Interviewer: The target is a PTS EIIA type-4 domain-containing protein from Clostridia: MVAFVITGHNHFASGMISAVEMIMGEQKNVGIVDFLPEDDINVLDRKLMESFEKLDTTEGVIIFADLPGGSPFNRSMVMLAENPKFNIHVLSGTNLPLLVEALNARTYTSGVSQMIADLVNISSSTIVYGNKMLEDHMGKE

The starting nanobody, numbered sequentially along its chain, is: EVQLVESGGGLVQTGDSLRLSCAASGSDISRLSVAWFRQAPGKQRELVARVSLLNIILYADFAKVRFTISRDTAKQTVYLQMSSLRPEDTAVYYCAVAGGDEAYWGQGTQVTVSS

The predicted pose of the binder on its target:
């Protein structure tokens, strides 16, 4: 089972996992790394490393970061470059439906690379414009 | 305990259509991700199509145009509509559902497409 680490500004990671747990129940092999206002880069790095050491990383790690170019994403890219043994892959722009998809998929999808390809493929489907759905429904009457 | 039973396989000719069915019992598939996989002799099992509990659909490249996955939560049944079948679609087709840390698999149904 691929290890997941969720990381982002303030309570992004802890907030996301709390929503996941309401929808799907408790999830195994998931690390939560909040980048709090009082944290510096060194604390963030330590939190990331502690997650890798606690998780089962034998099938690789996917890091789900909030914003591209933010510190959680940038430090995750550094971790990827400096720690090849964990087979780290980094995604940004994480939203709740993407996490739900990823958690469902890791129970029967082979390998980290295929999982990444699948998540990127469906990423545009994770956002729905509800007014368009209503217009399409009414147009079919 | 979740149980999955596939049906609808068989021997068909190139260009034919088939609809596979997967009857689920022991859980509510509206709360689970549902998928079809296939495995040809001597090959690895590969995803055909998946529907998440959020109704996000993923197709393998070979299936995007010719196959349609759907589910009927009232009947607790997952479908795979296959059209324009080719000999390379010959495989055992498996229904799967996933929830939490576990995946459940059906026994499989054989699809054979002749020239």

Designer: All structures here are computed models, and the binding outcomes are predictions drawn from them, not measurements.

Interviewer: What does A98V in the binder's CDR3 do?

Designer: Predicted affinity is essentially unchanged. Alanine rests against target Y108, and valine also reaches target N104 and T107. Binder S33 meanwhile moves its hydrogen bond from Y108 to N104, so gains and losses may cancel. The starting design remains the template, the best design so far.

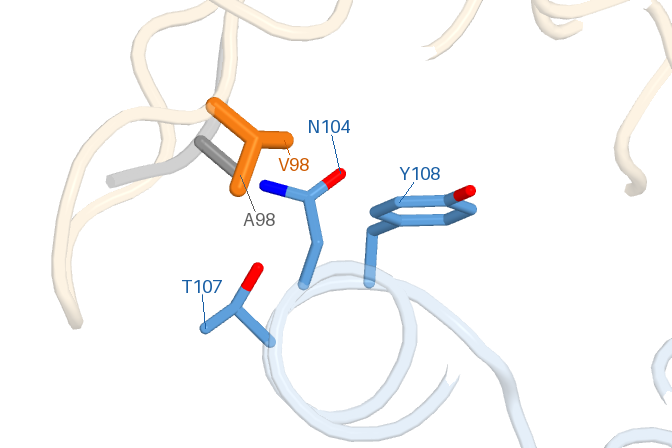
A98V beside target N104, T107 and Y108, with the old side chain gray, the new one orange and target residues blue. The close-ups each come from a single predicted structure, whose polar contacts are dashed; the text goes by what most predictions agree on, which may be fewer bonds.

Interviewer: And R50Q and L54I in CDR2, with D101L in CDR3?

Designer: Predicted affinity falls. In the template, binder R50 and D101 form salt bridges with target E101 and K28, respectively, and binder L54 lies against target P97 and V100. The mutant cannot be placed reliably. Removing the charges may hurt, but no single replacement can be blamed.

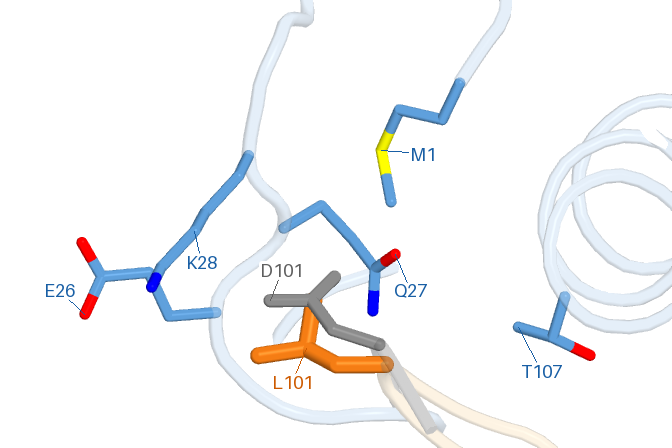
D101L with target M1, E26, Q27, K28 and T107.

Interviewer: What about I56N in CDR2 with V97W in CDR3?

Designer: That pair is computed to be strongly unfavorable. Binder I56 sits against target I122, S125 and T126, while binder V97 only grazes target Y108. The new contacts are uncertain; lost hydrophobic packing or the bulk of tryptophan could be responsible.

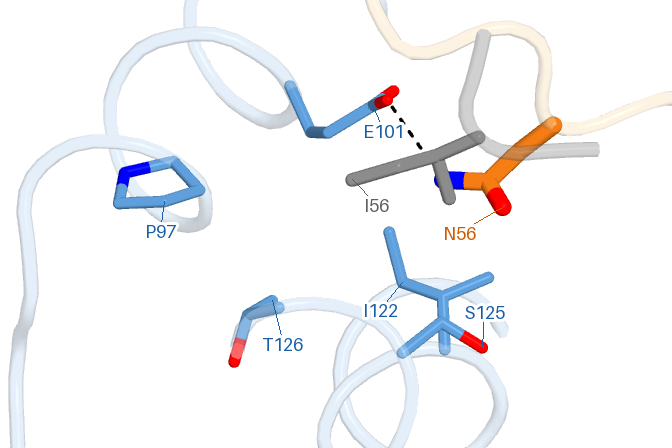
I56N with target P97, E101, I122, S125 and T126.

Interviewer: How does Y59P in CDR2 fare?

Designer: Predicted affinity rises, and this mutant becomes the template. Tyrosine only brushes target N121, and proline makes no lasting contact. Nearby, binder R50 switches its salt bridge from target E101 to D118, and the backbone of binder L53 gains a hydrogen bond to E101. Proline restricts the backbone, so the benefit may come indirectly from how CDR2 sits.

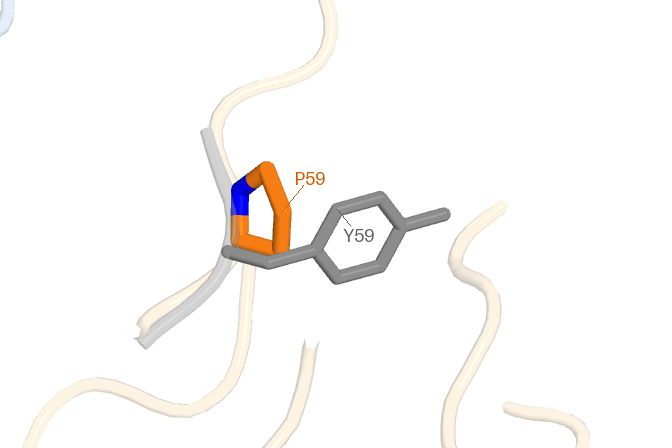
Y59P, with the old binder laid onto the new pose.

Interviewer: What happens with R50L in CDR2?

Designer: Predicted affinity falls sharply. Leucine cannot reproduce the arginine's salt bridge to target D118, and no dependable binding pose emerges. With target E101 also nearby, this acidic patch probably favors a long, positively charged side chain.

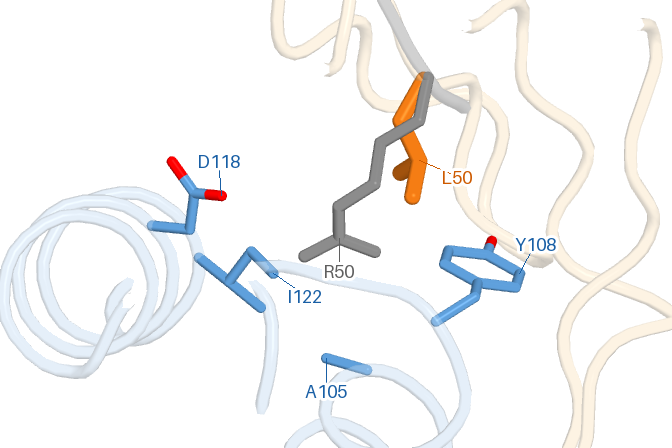
R50L laid onto the earlier design's pose, with target A105, Y108, D118 and I122.

Interviewer: And S33T in CDR1, L53D in CDR2 and G100K in CDR3?

Designer: Together they are computed to be very unfavorable. Binder S33 hydrogen-bonds to target N104 and Y108, binder L53 nestles against target V100, E101 and N104, and binder G100 hardly reaches the target. The mutant's placement is unclear. Aspartate could be repelled by E101 and suit nonpolar V100 poorly, though its effect is not isolated.

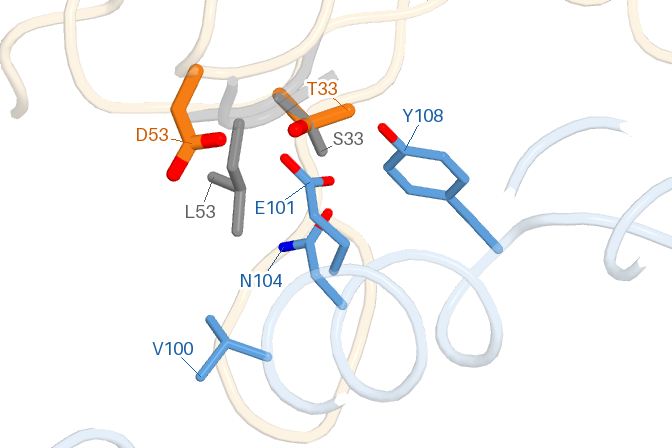
L53D and S33T laid onto the earlier design's pose, with target V100, E101, N104 and Y108.

Interviewer: What if S33T comes with A35I in CDR1 and G99N in CDR3?

Designer: Predicted affinity again falls steeply. Binder S33 and A35 both meet target Y108, while binder G99 skims target N104. Branched side chains might crowd the tyrosine, but with three replacements and no trustworthy pose, that is conjecture.

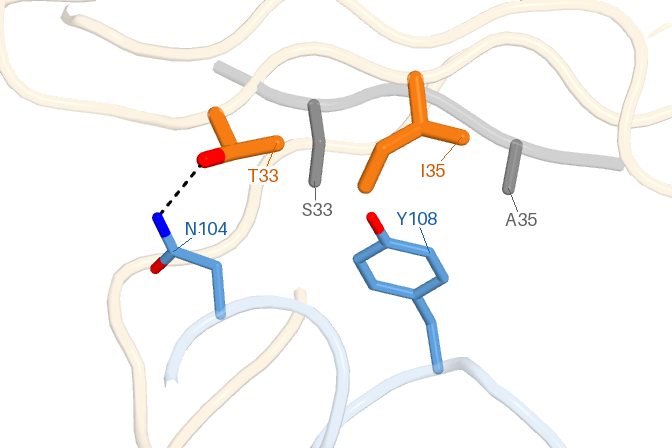
S33T and A35I with target N104 and Y108.

Interviewer: What does L54N in CDR2 do?

Designer: It is computed to be unfavorable. Leucine leans against target E101 and T126, and its backbone hydrogen-bonds to E101. The new contacts are unresolved, but asparagine could in principle keep that backbone bond, which suggests the nonpolar side chain matters.

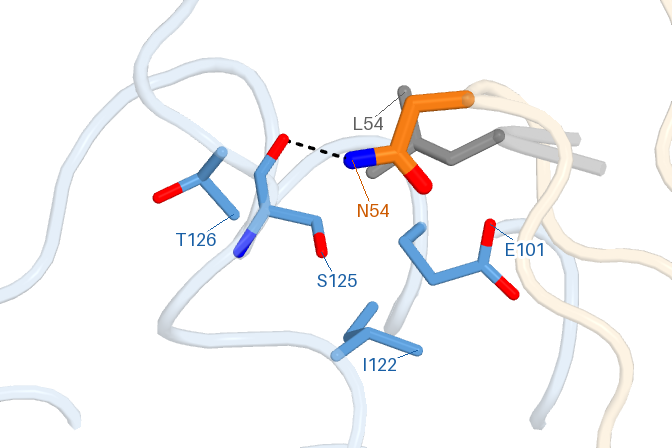
L54N with target E101, I122, S125 and T126.

Interviewer: And S33L alone, in CDR1?

Designer: There is a large fall in predicted affinity. Leucine lacks the hydroxyl that bonds to target N104 and Y108, and the mutant finds no convincing pose. Lost polarity, extra bulk or both probably explain it.

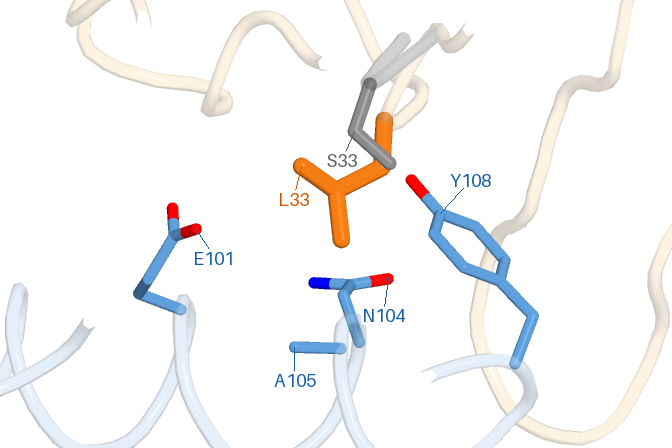
S33L with target E101, N104, A105 and Y108.

Interviewer: How about S33W with L58K in CDR2?

Designer: This mutant is computed to be highly unfavorable. Tryptophan puts a large ring where serine bonds to target N104 and Y108, and lysine puts a charge where leucine contacts target D118, N121 and I122. The resulting geometry is uncertain. Crowding at binder position 33 would agree with S33L, but lysine may contribute.

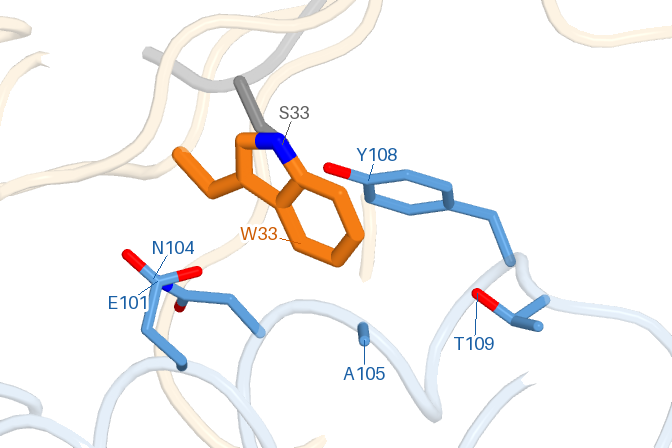
S33W with target E101, N104, A105, Y108 and T109.

Interviewer: What comes of I56G in CDR2?

Designer: Predicted affinity falls a long way. Isoleucine covers target I122 and S125, whereas glycine has no side chain and loosens the backbone. No reliable pose shows the consequences, but a need for hydrophobic packing would also fit the mutant containing I56N.

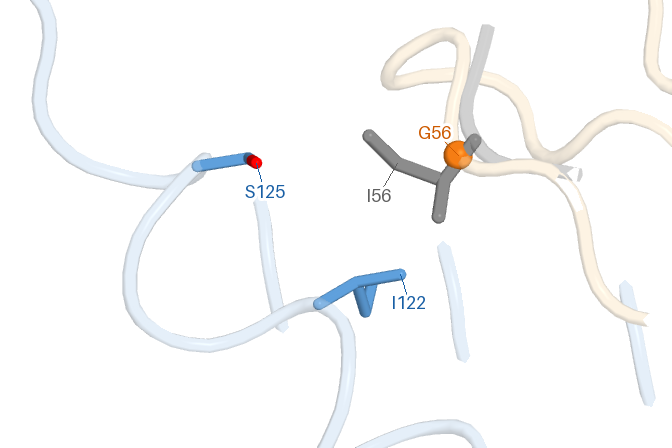
I56G with target I122 and S125.

Interviewer: And L53F in CDR2 with G99W in CDR3?

Designer: The pair is computed to be unfavorable, so the template still carries only Y59P. Phenylalanine keeps leucine's contact with target V100 but loses its packing against target E101 and N104. Tryptophan reaches target I23, M24 and N104, where glycine contributes little. However, binder S33 and A98 lose their hydrogen bonds to N104, and these losses may outweigh the added surface.

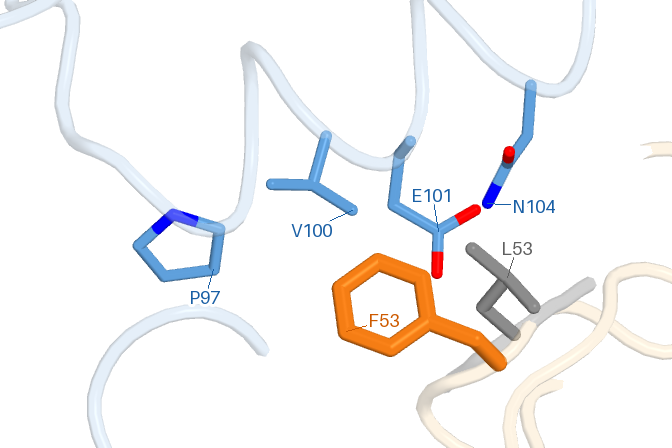
L53F with target P97, V100, E101 and N104.

Interviewer: What about L58H in CDR2 with D101N in CDR3?

Designer: Predicted affinity rises, and both join the template. Histidine keeps leucine's contact with target I122 and adds a hydrogen bond to target E101. Binder D101 by now scarcely meets the target, whereas asparagine, which can donate hydrogen bonds, engages the backbone of target E26 and K28. Binder R50 trades its salt bridge with target D118 for contacts with target N104 and A105. Either replacement, or both, could supply the gain.

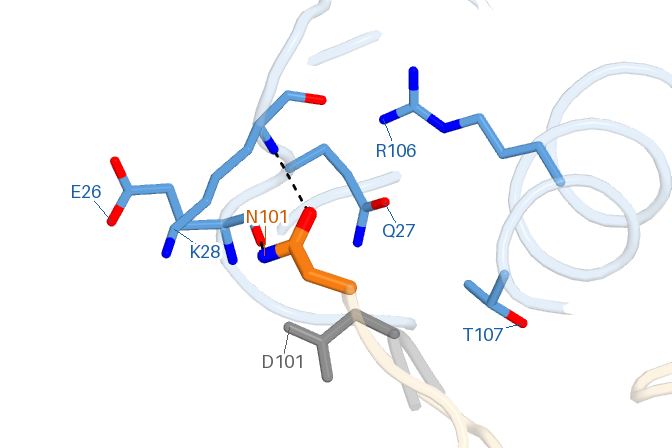
D101N with target E26, Q27, K28, R106 and T107.

Interviewer: How does A98S in CDR3 turn out?

Designer: It is computed to be favorable and is carried forward. Serine retains alanine's backbone hydrogen bonds to target N104 and Y108 and its packing against that tyrosine. Its hydroxyl adds a bond to target T107, a likely source of the gain that valine could not offer.

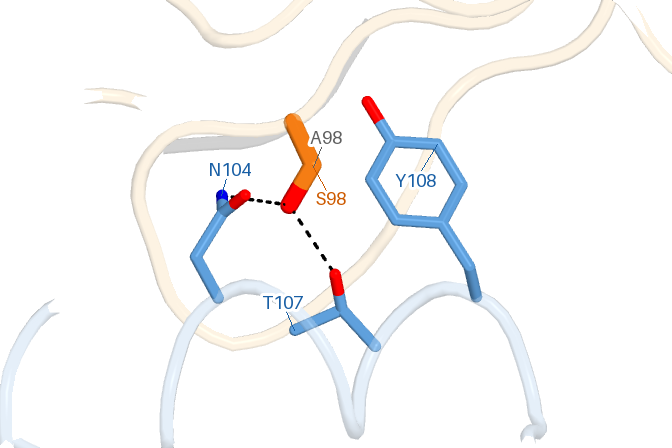
A98S with target N104, T107 and Y108.

Interviewer: And S33D in CDR1, L53M in CDR2 and G99L in CDR3?

Designer: Predicted affinity rises, making this the template. Aspartate preserves serine's hydrogen bonding to target Y108 and now rests against target N104 instead of bonding to it. Methionine contacts target V100, giving up leucine's contacts with target M24 and N104. Binder L99 has no consistent partner, where glycine had only glancing ones. These contacts do not clearly explain the gain.

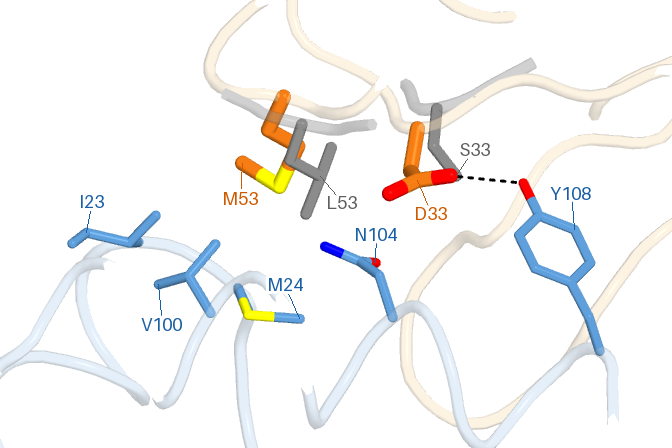
S33D and L53M with target I23, M24, V100, N104 and Y108.

Interviewer: Which design is best overall?

Designer: The one carrying S33D, L53M, L58H, Y59P, A98S, G99L and D101N. Its predicted affinity is far above the starting design's, and its interface is modeled with confidence. Its sequence is: EVQLVESGGGLVQTGDSLRLSCAASGSDISRLDVAWFRQAPGKQRELVARVSMLNIIHPADFAKVRFTISRDTAKQTVYLQMSSLRPEDTAVYYCAVSLGNEAYWGQGTQVTVSS

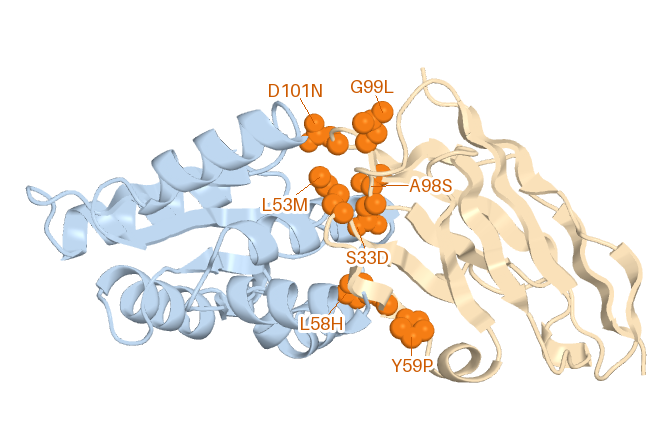
The final complex, with the target pale blue, the binder pale orange and side chains that differ from the start as orange spheres.

Interviewer: What does this target want from a binder?

Designer: The predictions favor enclosing target Y108 with small binder residues, A35, A96 and A103, and the framework aromatics F37 and W105. Beside these, they favor compact polar groups: serine or aspartate at 33, and serine at 98 to reach target T107.

In CDR2, they favor R50, S52 and H58 as partners for target E101, with nonpolar side chains at 53, 54 and 56 against target V100, P97 and I122. Proline at binder 59 appears to help indirectly, and asparagine at binder 101 suits the backbone of the target's E26 to K28 loop.

They argue against leucine at binder 33 or 50, asparagine at 54 and glycine at 56. Every mutant adding tryptophan also loses predicted affinity, though always alongside another replacement, so extra bulk looks less promising than a well-placed hydrogen bond.